Target, a DMP19 family protein from Methylomicrobium lacus: MADLIDTTVDKLIRRGFDPMRSPFAHKVAVMLVTAQGIIDNGGFEYLFGNPFHQETRLEDFIAVYEAVGAAKSAEAFQVALTRWREGLSDFESLDAVLWANSEANYKKLDEYIVNHESEYV

Starting design, a 67-residue minibinder: MSVSREEFRRELDPLFDELEAAGASAEELFDAGMELVDRHFPDDGESISRFRYVVIRFLMLRLFRRA

The two are predicted to dock like this:
């Protein structure tokens, strides 16, 4: 399970993953792993506290969680993004959703990769 | 022997800064980061896997802020 995600993300990065231009299936694997890892280590505050290029589509983070079927995590992410854009920084209840679902989200990503194998050849 | 995530990050960031200034690609940054992981954790597959995600995280944060 973890080996498939590791292998897939390694391959995509070595092929020149670009968060602005890469195919959506590649974004699902790389961006979900990145966002979940950041949130697991410091919550949405850590994620939004990093500078992003103005053209970075933060909505893509929500879309990748939706794509793997992580609906609760995608909903929490949307609320967090809205709060952050309004200048608010109270993320505790939203962090809890992502933390509680972290293992399940990685499992859903693994299933997504298996079901979309041709996108990762 | 064992490096903490925080100590590893403090080694990784200057390495990435130097390589980016030299024009390194994302692949070259990732290769260098994984070489650093391998130096700290020879033959320790569990630590290698764990610190791969640290390398990925810091690499992606750099890609997200590029103009």
């Amino acid at each position: 399970m973890a080996d498939l995600i590791d292998t897939t993300v390694d391959k995509l990065i070595r092929r020149g993953f670009d968060p602005m231009r890469s195919p959506f299936a590649h974004k699902v694997a790389v961006m979900l792993v990145t966002a979940q890892g950041i949130i697991d280590n410091g919550g949405f505050e850590y994620l939004f506290g990093n500078p992003f290029h103005q053209e970075t589509r933060l909505e893509d983070f929500i879309a990748v969680y939706e794509a793997v079927g992580a609906a609760k995590s995608a909903e929490a992410f949307q609320v967090a993004l809205t709060r952050w854009r309004e200048g608010l920084s109270d993320f505790e209840s939203l962090d809890a959703v992502l933390w509680a679902n972290s293992e399940a989200n990685y499992k859903k990503l693994d299933e997504y990769i298996v079901n979309h194998e041709s996108e990762y050849v | 022997m064992s490096v903490s995530r925080e100590e590893f990050r403090r080694e990784l960031d200057p390495l990435f800064d130097e390589l980016e200034a030299a024009g390194a690609s994302a692949e070259e940054l990732f290769d260098a980061g994984m070489e650093l992981v391998d130096r700290h954790f020879p033959d320790d597959g569990e630590s290698i896997s764990r610190f791969r995600y640290v390398v990925i995280r810091f690499l992606m944060l750099r890609l997200f802020r590029r103009a």

The site ran from a charged helical face of the target (D6, D10, R14), across hydrophobic residues such as V9, I13 and I38, to loops bearing P19, P51, F52 and H53. The binder laid its third helix along this surface, while its second helix met the target around R14. Each mutant was compared with the best design up to that point, called the reference. All structures and effects here came from prediction rather than measurement, and real binding may differ.

## R52N and R66L

The mutant combining R52N and R66L was a poorer predicted binder and was dropped. In the reference, R52 on helix 3 lay against target D6 and formed a salt bridge with D10, while R66 in the tail only grazed target H53. The mutant could not be placed reliably on the target. Losing a positive charge beside two aspartates was a plausible cause, but the pair of changes left this unsettled.

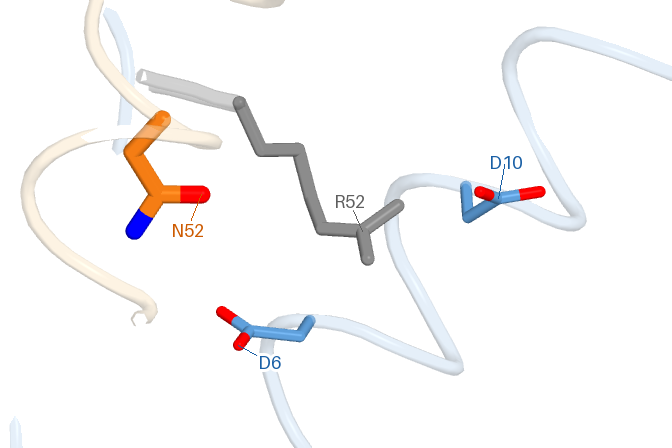
R52N near target D6 and D10, with the mutant overlaid on the reference pose, the old side chain gray, the new one orange and target residues blue. These views use one predicted model apiece and draw its polar contacts as dashes; a bond that most other predictions lack is treated as absent in the text.

## I48R

I48R was predicted to be neutral, so the isoleucine stayed. Neither side chain at this helix 3 position made lasting contact with the target, which probably explained why so different a residue mattered so little.

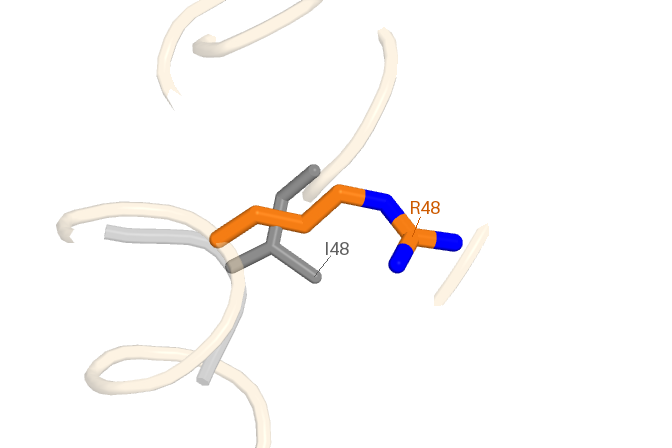
I48R, with no target residue near enough to be drawn.

## E27A

With E27A, the design was expected to be a stronger binder, and it became the reference. The helix 2 glutamate had rested against target R14 without forming a salt bridge, and alanine kept that contact, although binder L59 lost touch with target I13. The contacts did not account for the gain. Alanine may have helped by favoring the helix and removing an acid from the approach to a generally acidic target.

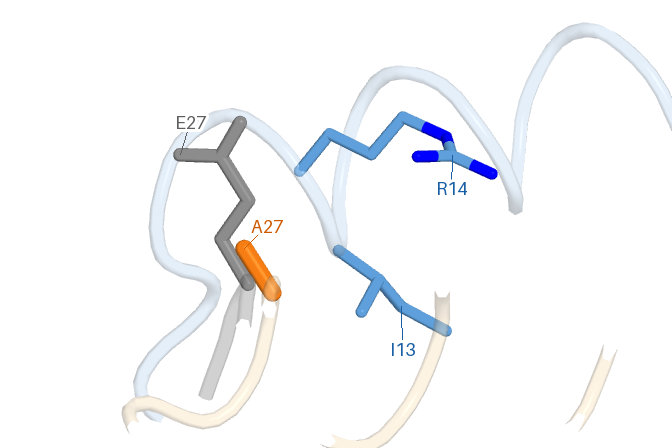
E27A beside target I13 and R14.

## R65L

R65L brought a large predicted loss and was discarded. Near the end of helix 3, R65 had leaned on target P51, whereas the leucine mutant had no dependable binding pose. A hydrophobic residue might seem a natural neighbor for proline, but leucine's particular shape may have fitted this loop badly.

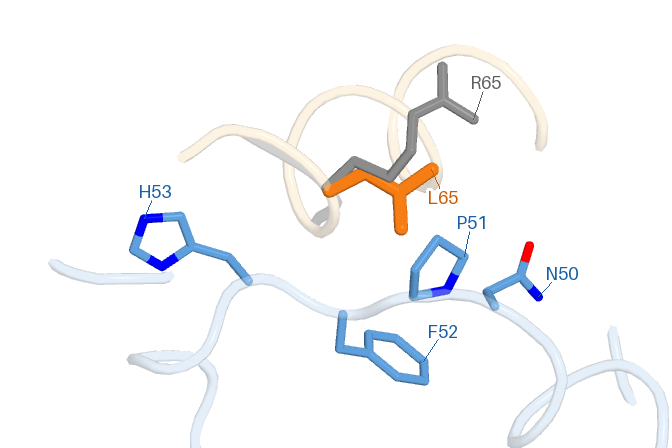
R65L beside target N50, P51, F52 and H53.

## M34L

M34L was about level with the reference by the score and was not kept. The helix 2 methionine had no persistent target contact, and leucine only brushed target R14. Binder F64 gained packing on target T56, and binder R65 a hydrogen bond to target N50, without net benefit. One sizeable hydrophobic residue apparently served as well as the other.

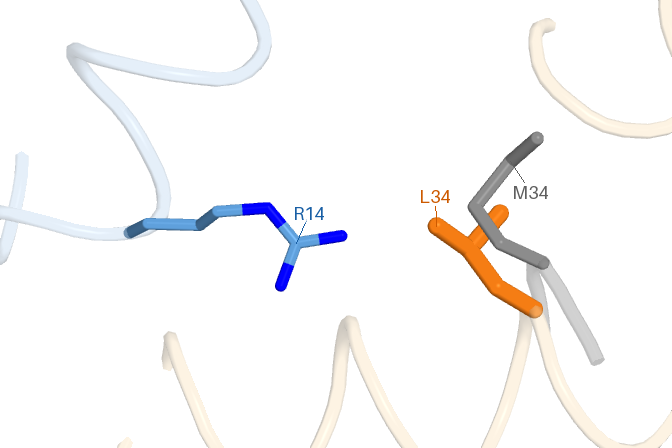
M34L near target R14.

## F64M

F64M was predicted to be beneficial and was carried forward. Late in helix 3, the phenylalanine had nestled among target P19, M31, T34, F52 and F61, with its backbone hydrogen-bonded to that of H53. Methionine gave up M31 and T34, kept the rest, and added both packing and a backbone hydrogen bond to T56. Its flexible, unbranched chain may have filled the hydrophobic pocket while letting the binder's backbone settle better against the loop.

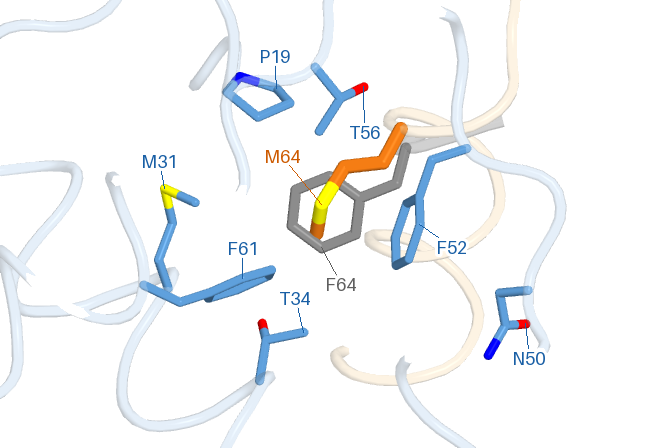
F64M among target P19, M31, T34, N50, F52, T56 and F61.

## R52Q

The R52Q mutant was expected to be a much weaker binder, and arginine was retained. By now R52 formed salt bridges with both target D6 and D10. Glutamine still lay against D6 and hydrogen-bonded to its backbone, but could replace neither charge pair. Made alone, this change pointed more clearly than the earlier asparagine to a need for positive charge here.

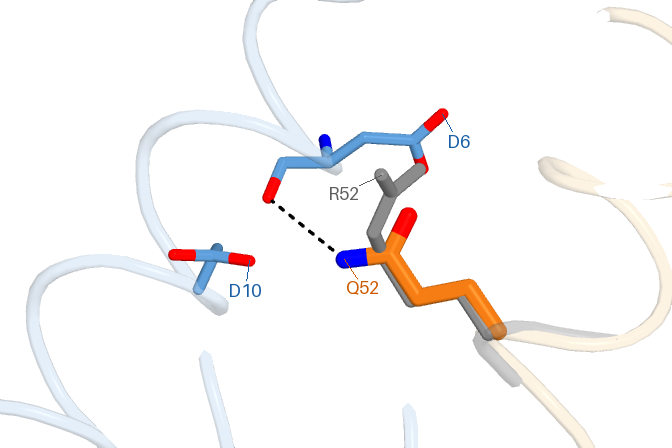
R52Q facing target D6 and D10.

## A67L

A67L proved far inferior by the score and was set aside. The binder's terminal alanine had only skimmed target H53, while leucine packed against M20 and H53 and made a backbone hydrogen bond to H53. These added contacts did not explain the predicted loss, and they showed that touching more of the target need not improve a design.

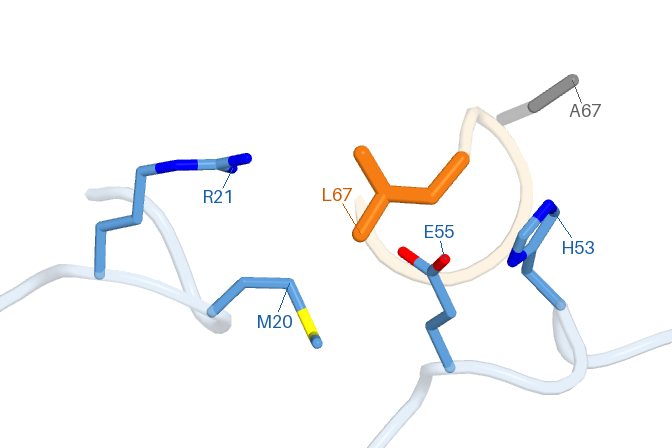
A67L near target M20, R21, H53 and E55.

## D31Y

D31Y was predicted to be strongly deleterious, leaving the reference unchanged. The aspartate on helix 2 had formed a salt bridge with target R14, and with tyrosine the model found no convincing arrangement of the complex. The change removed a negative charge and introduced a bulky ring, either of which could have disturbed the fit beside the arginine.

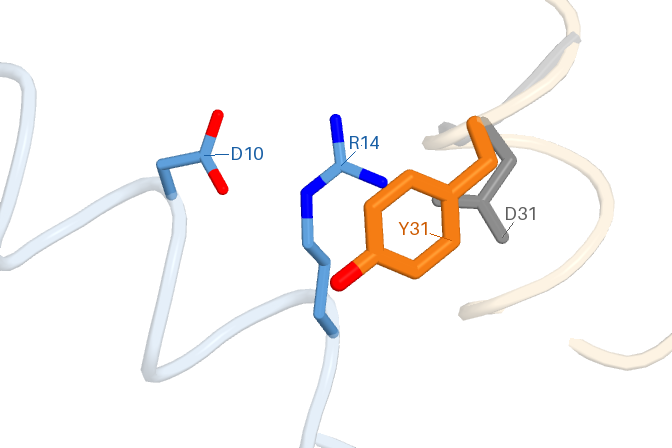
D31Y near target D10 and R14, with the mutant overlaid on the reference pose.

## F30M and M64I

Together, F30M and M64I made a far poorer predicted binder, and neither was kept. F30 on helix 2 had covered target D10, I13 and R14, while M64 occupied the pocket of target P19, F52, T56 and F61. The mutant's position on the target was uncertain. Losing the flat ring at one end of the interface, or putting a stiff, branched residue into the pocket at the other, could have been responsible.

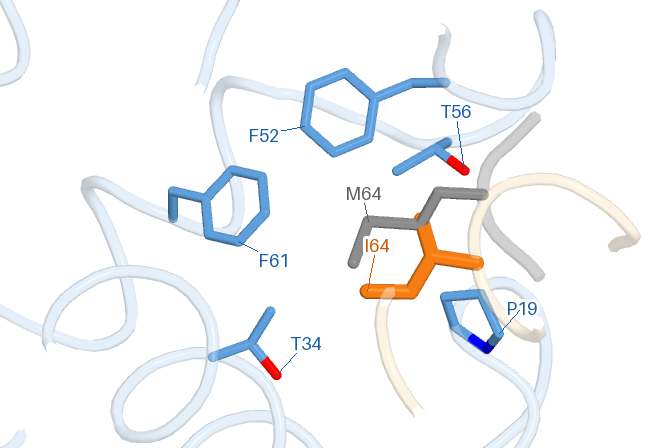
M64I among target P19, T34, F52, T56 and F61.

## M34A

A large predicted loss followed M34A, so methionine remained. It had only a glancing contact with target R14, and alanine had no lasting one. However, binder R52 lost its packing and salt bridge with target D6 and came close to the like charge of target R14. Since leucine had been tolerated, hydrophobic bulk at position 34 probably supported the binder's own structure and helped hold R52 in place.

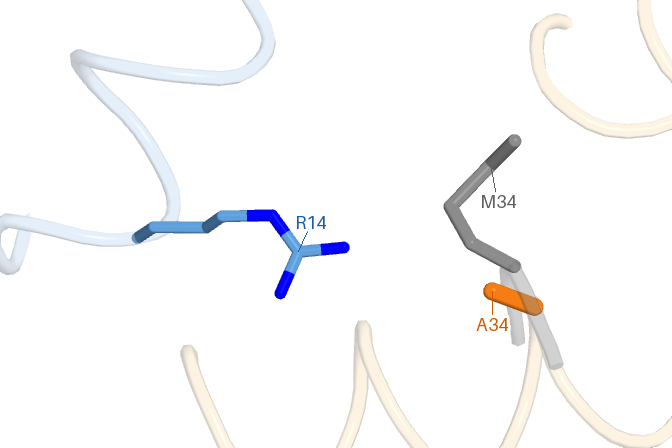
M34A near target R14.

## I56V

I56V was expected to give a weaker binder and was rejected. In the middle of helix 3, isoleucine and valine both sat against target V9 and I13. With the partners unchanged, the likeliest reason was that valine, one carbon smaller, filled this hydrophobic patch less snugly.

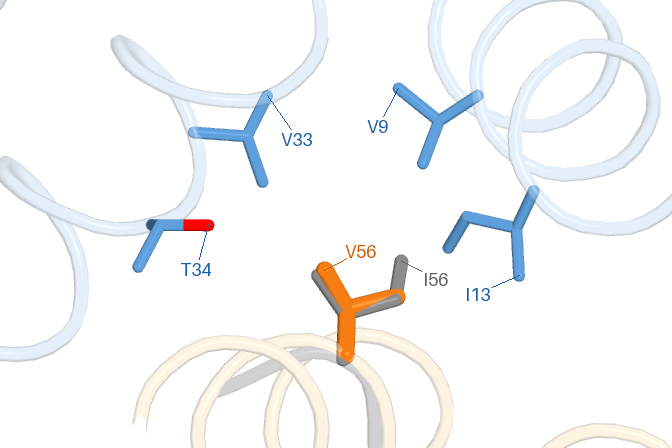
I56V among target V9, I13, V33 and T34.

## D31E

The D31E mutant was superior by the score and took over as the reference. The aspartate's salt bridge with target R14 gave way to only a faint contact. Elsewhere, binder R57 gained packing on target N41 and Y46, and binder R52 stopped packing on target D6. The salt bridge was thus dispensable, and the benefit may have come from a small shift in pose or glutamate's greater liking for helices. Unlike tyrosine, glutamate also kept a negative charge near R14.

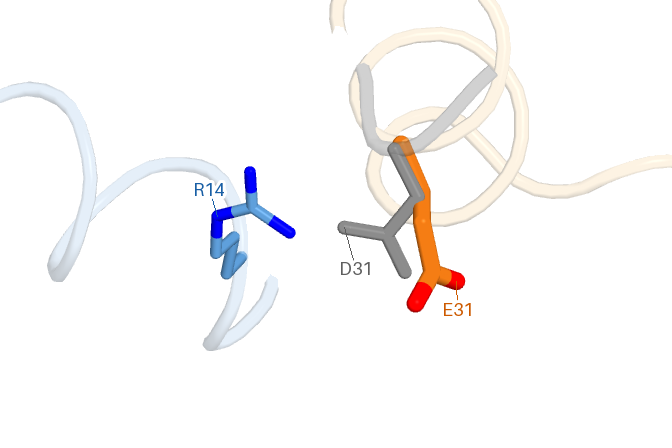
D31E beside target R14.

## F30W

F30W was predicted to be deleterious and was not adopted. Tryptophan kept the phenylalanine's contacts with target D10, I13 and R14 and added a hydrogen bond to D10. Along helix 3, though, R52 traded its salt bridge with target D6 for packing, I56 moved from target I13 to V33, and R57 from target Y46 to G37. The larger ring seemed to displace that helix, at a cost the new bond did not repay.

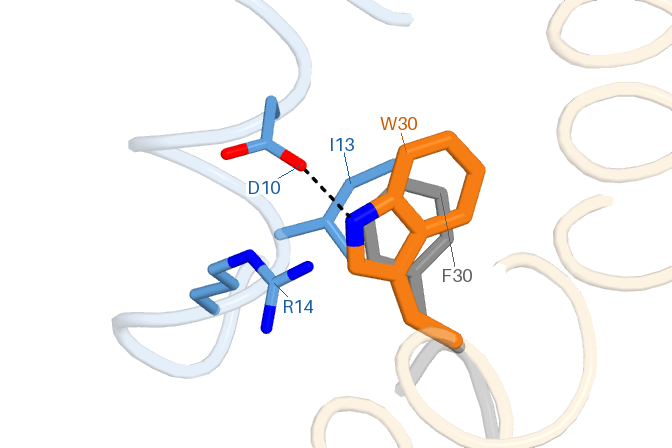
F30W against target D10, I13 and R14.

## R9S and R65V

R9S with R65V produced a better predicted binder, and both changes entered the reference. Position 9, on helix 1, had no sustained target contact before or after. Valine at 65 kept the arginine's contact with target P51 and added F52, which binder L61 now also reached. This extra hydrophobic packing was the likelier source of the gain, though neither change was tested alone. The contrast with leucine suggested that a compact shape suited the loop, but leucine had been tried in an earlier design that still carried F64.

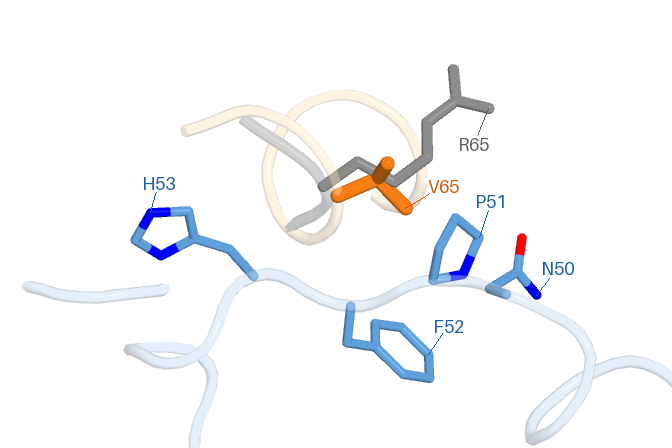
R65V beside target N50, P51, F52 and H53.

## R57Q

R57Q gave neither a predicted gain nor a loss, and arginine stayed. R57 on helix 3 had lain across target I38, N41 and Y46 and hydrogen-bonded to Y46. The shorter glutamine touched only G37 and I38, but binder R5 took up packing on N41 and a hydrogen bond to Y46, which may have compensated.

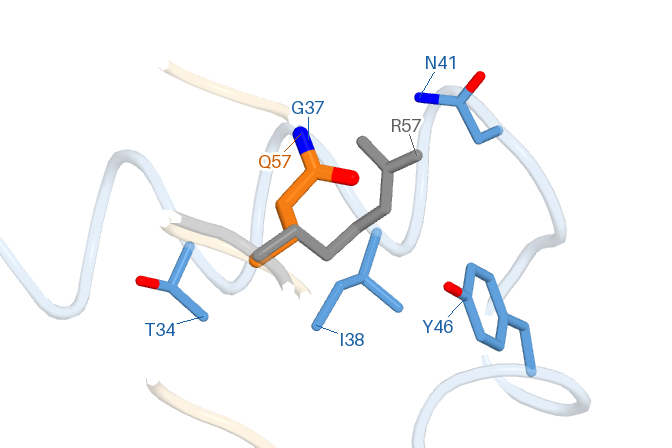
R57Q near target T34, G37, I38, N41 and Y46.

## The resulting design

The best design carried R9S, E27A, D31E, F64M and R65V. It was expected to be a much stronger binder than the start, and its interface was modelled with confidence.

Final sequence: MSVSREEFSRELDPLFDELEAAGASAAELFEAGMELVDRHFPDDGESISRFRYVVIRFLMLRLMVRA

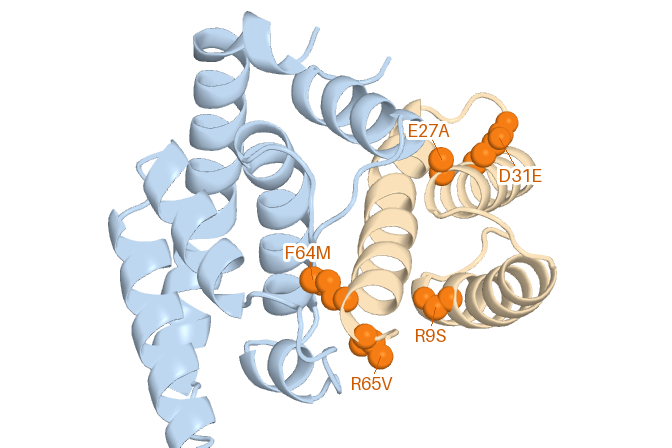
The whole final complex, with the target pale blue, the binder pale orange and the side chains that differ from the start as orange spheres.

## What the predictions favored

The predictions favored a helix 3 matched to each part of the site. At the acidic end, binder R52 paired with target D6 and D10, with binder S49 and Y53 hydrogen-bonding to D6. In the middle, binder I56, M60 and L61 covered hydrophobic ground including target V9, I13, F17 and I38, although Y53, S49, M60 and L61 were never varied. At the loops, flexible methionine suited binder position 64, and compact valine, tested only alongside R9S, appeared to suit 65. Position 57 accepted arginine or glutamine.

On helix 2, the predictions favored phenylalanine at 30 over target I13 and R14, alanine at 27, glutamate at 31, and methionine or leucine at 34. They argued against neutralizing 52, shrinking 34 or 56, and placing tryptophan at 30, tyrosine at 31, or leucine at 65 or 67. Added contacts were a poor guide on their own, especially when they came at the expense of the salt bridges and packing already made by helix 3.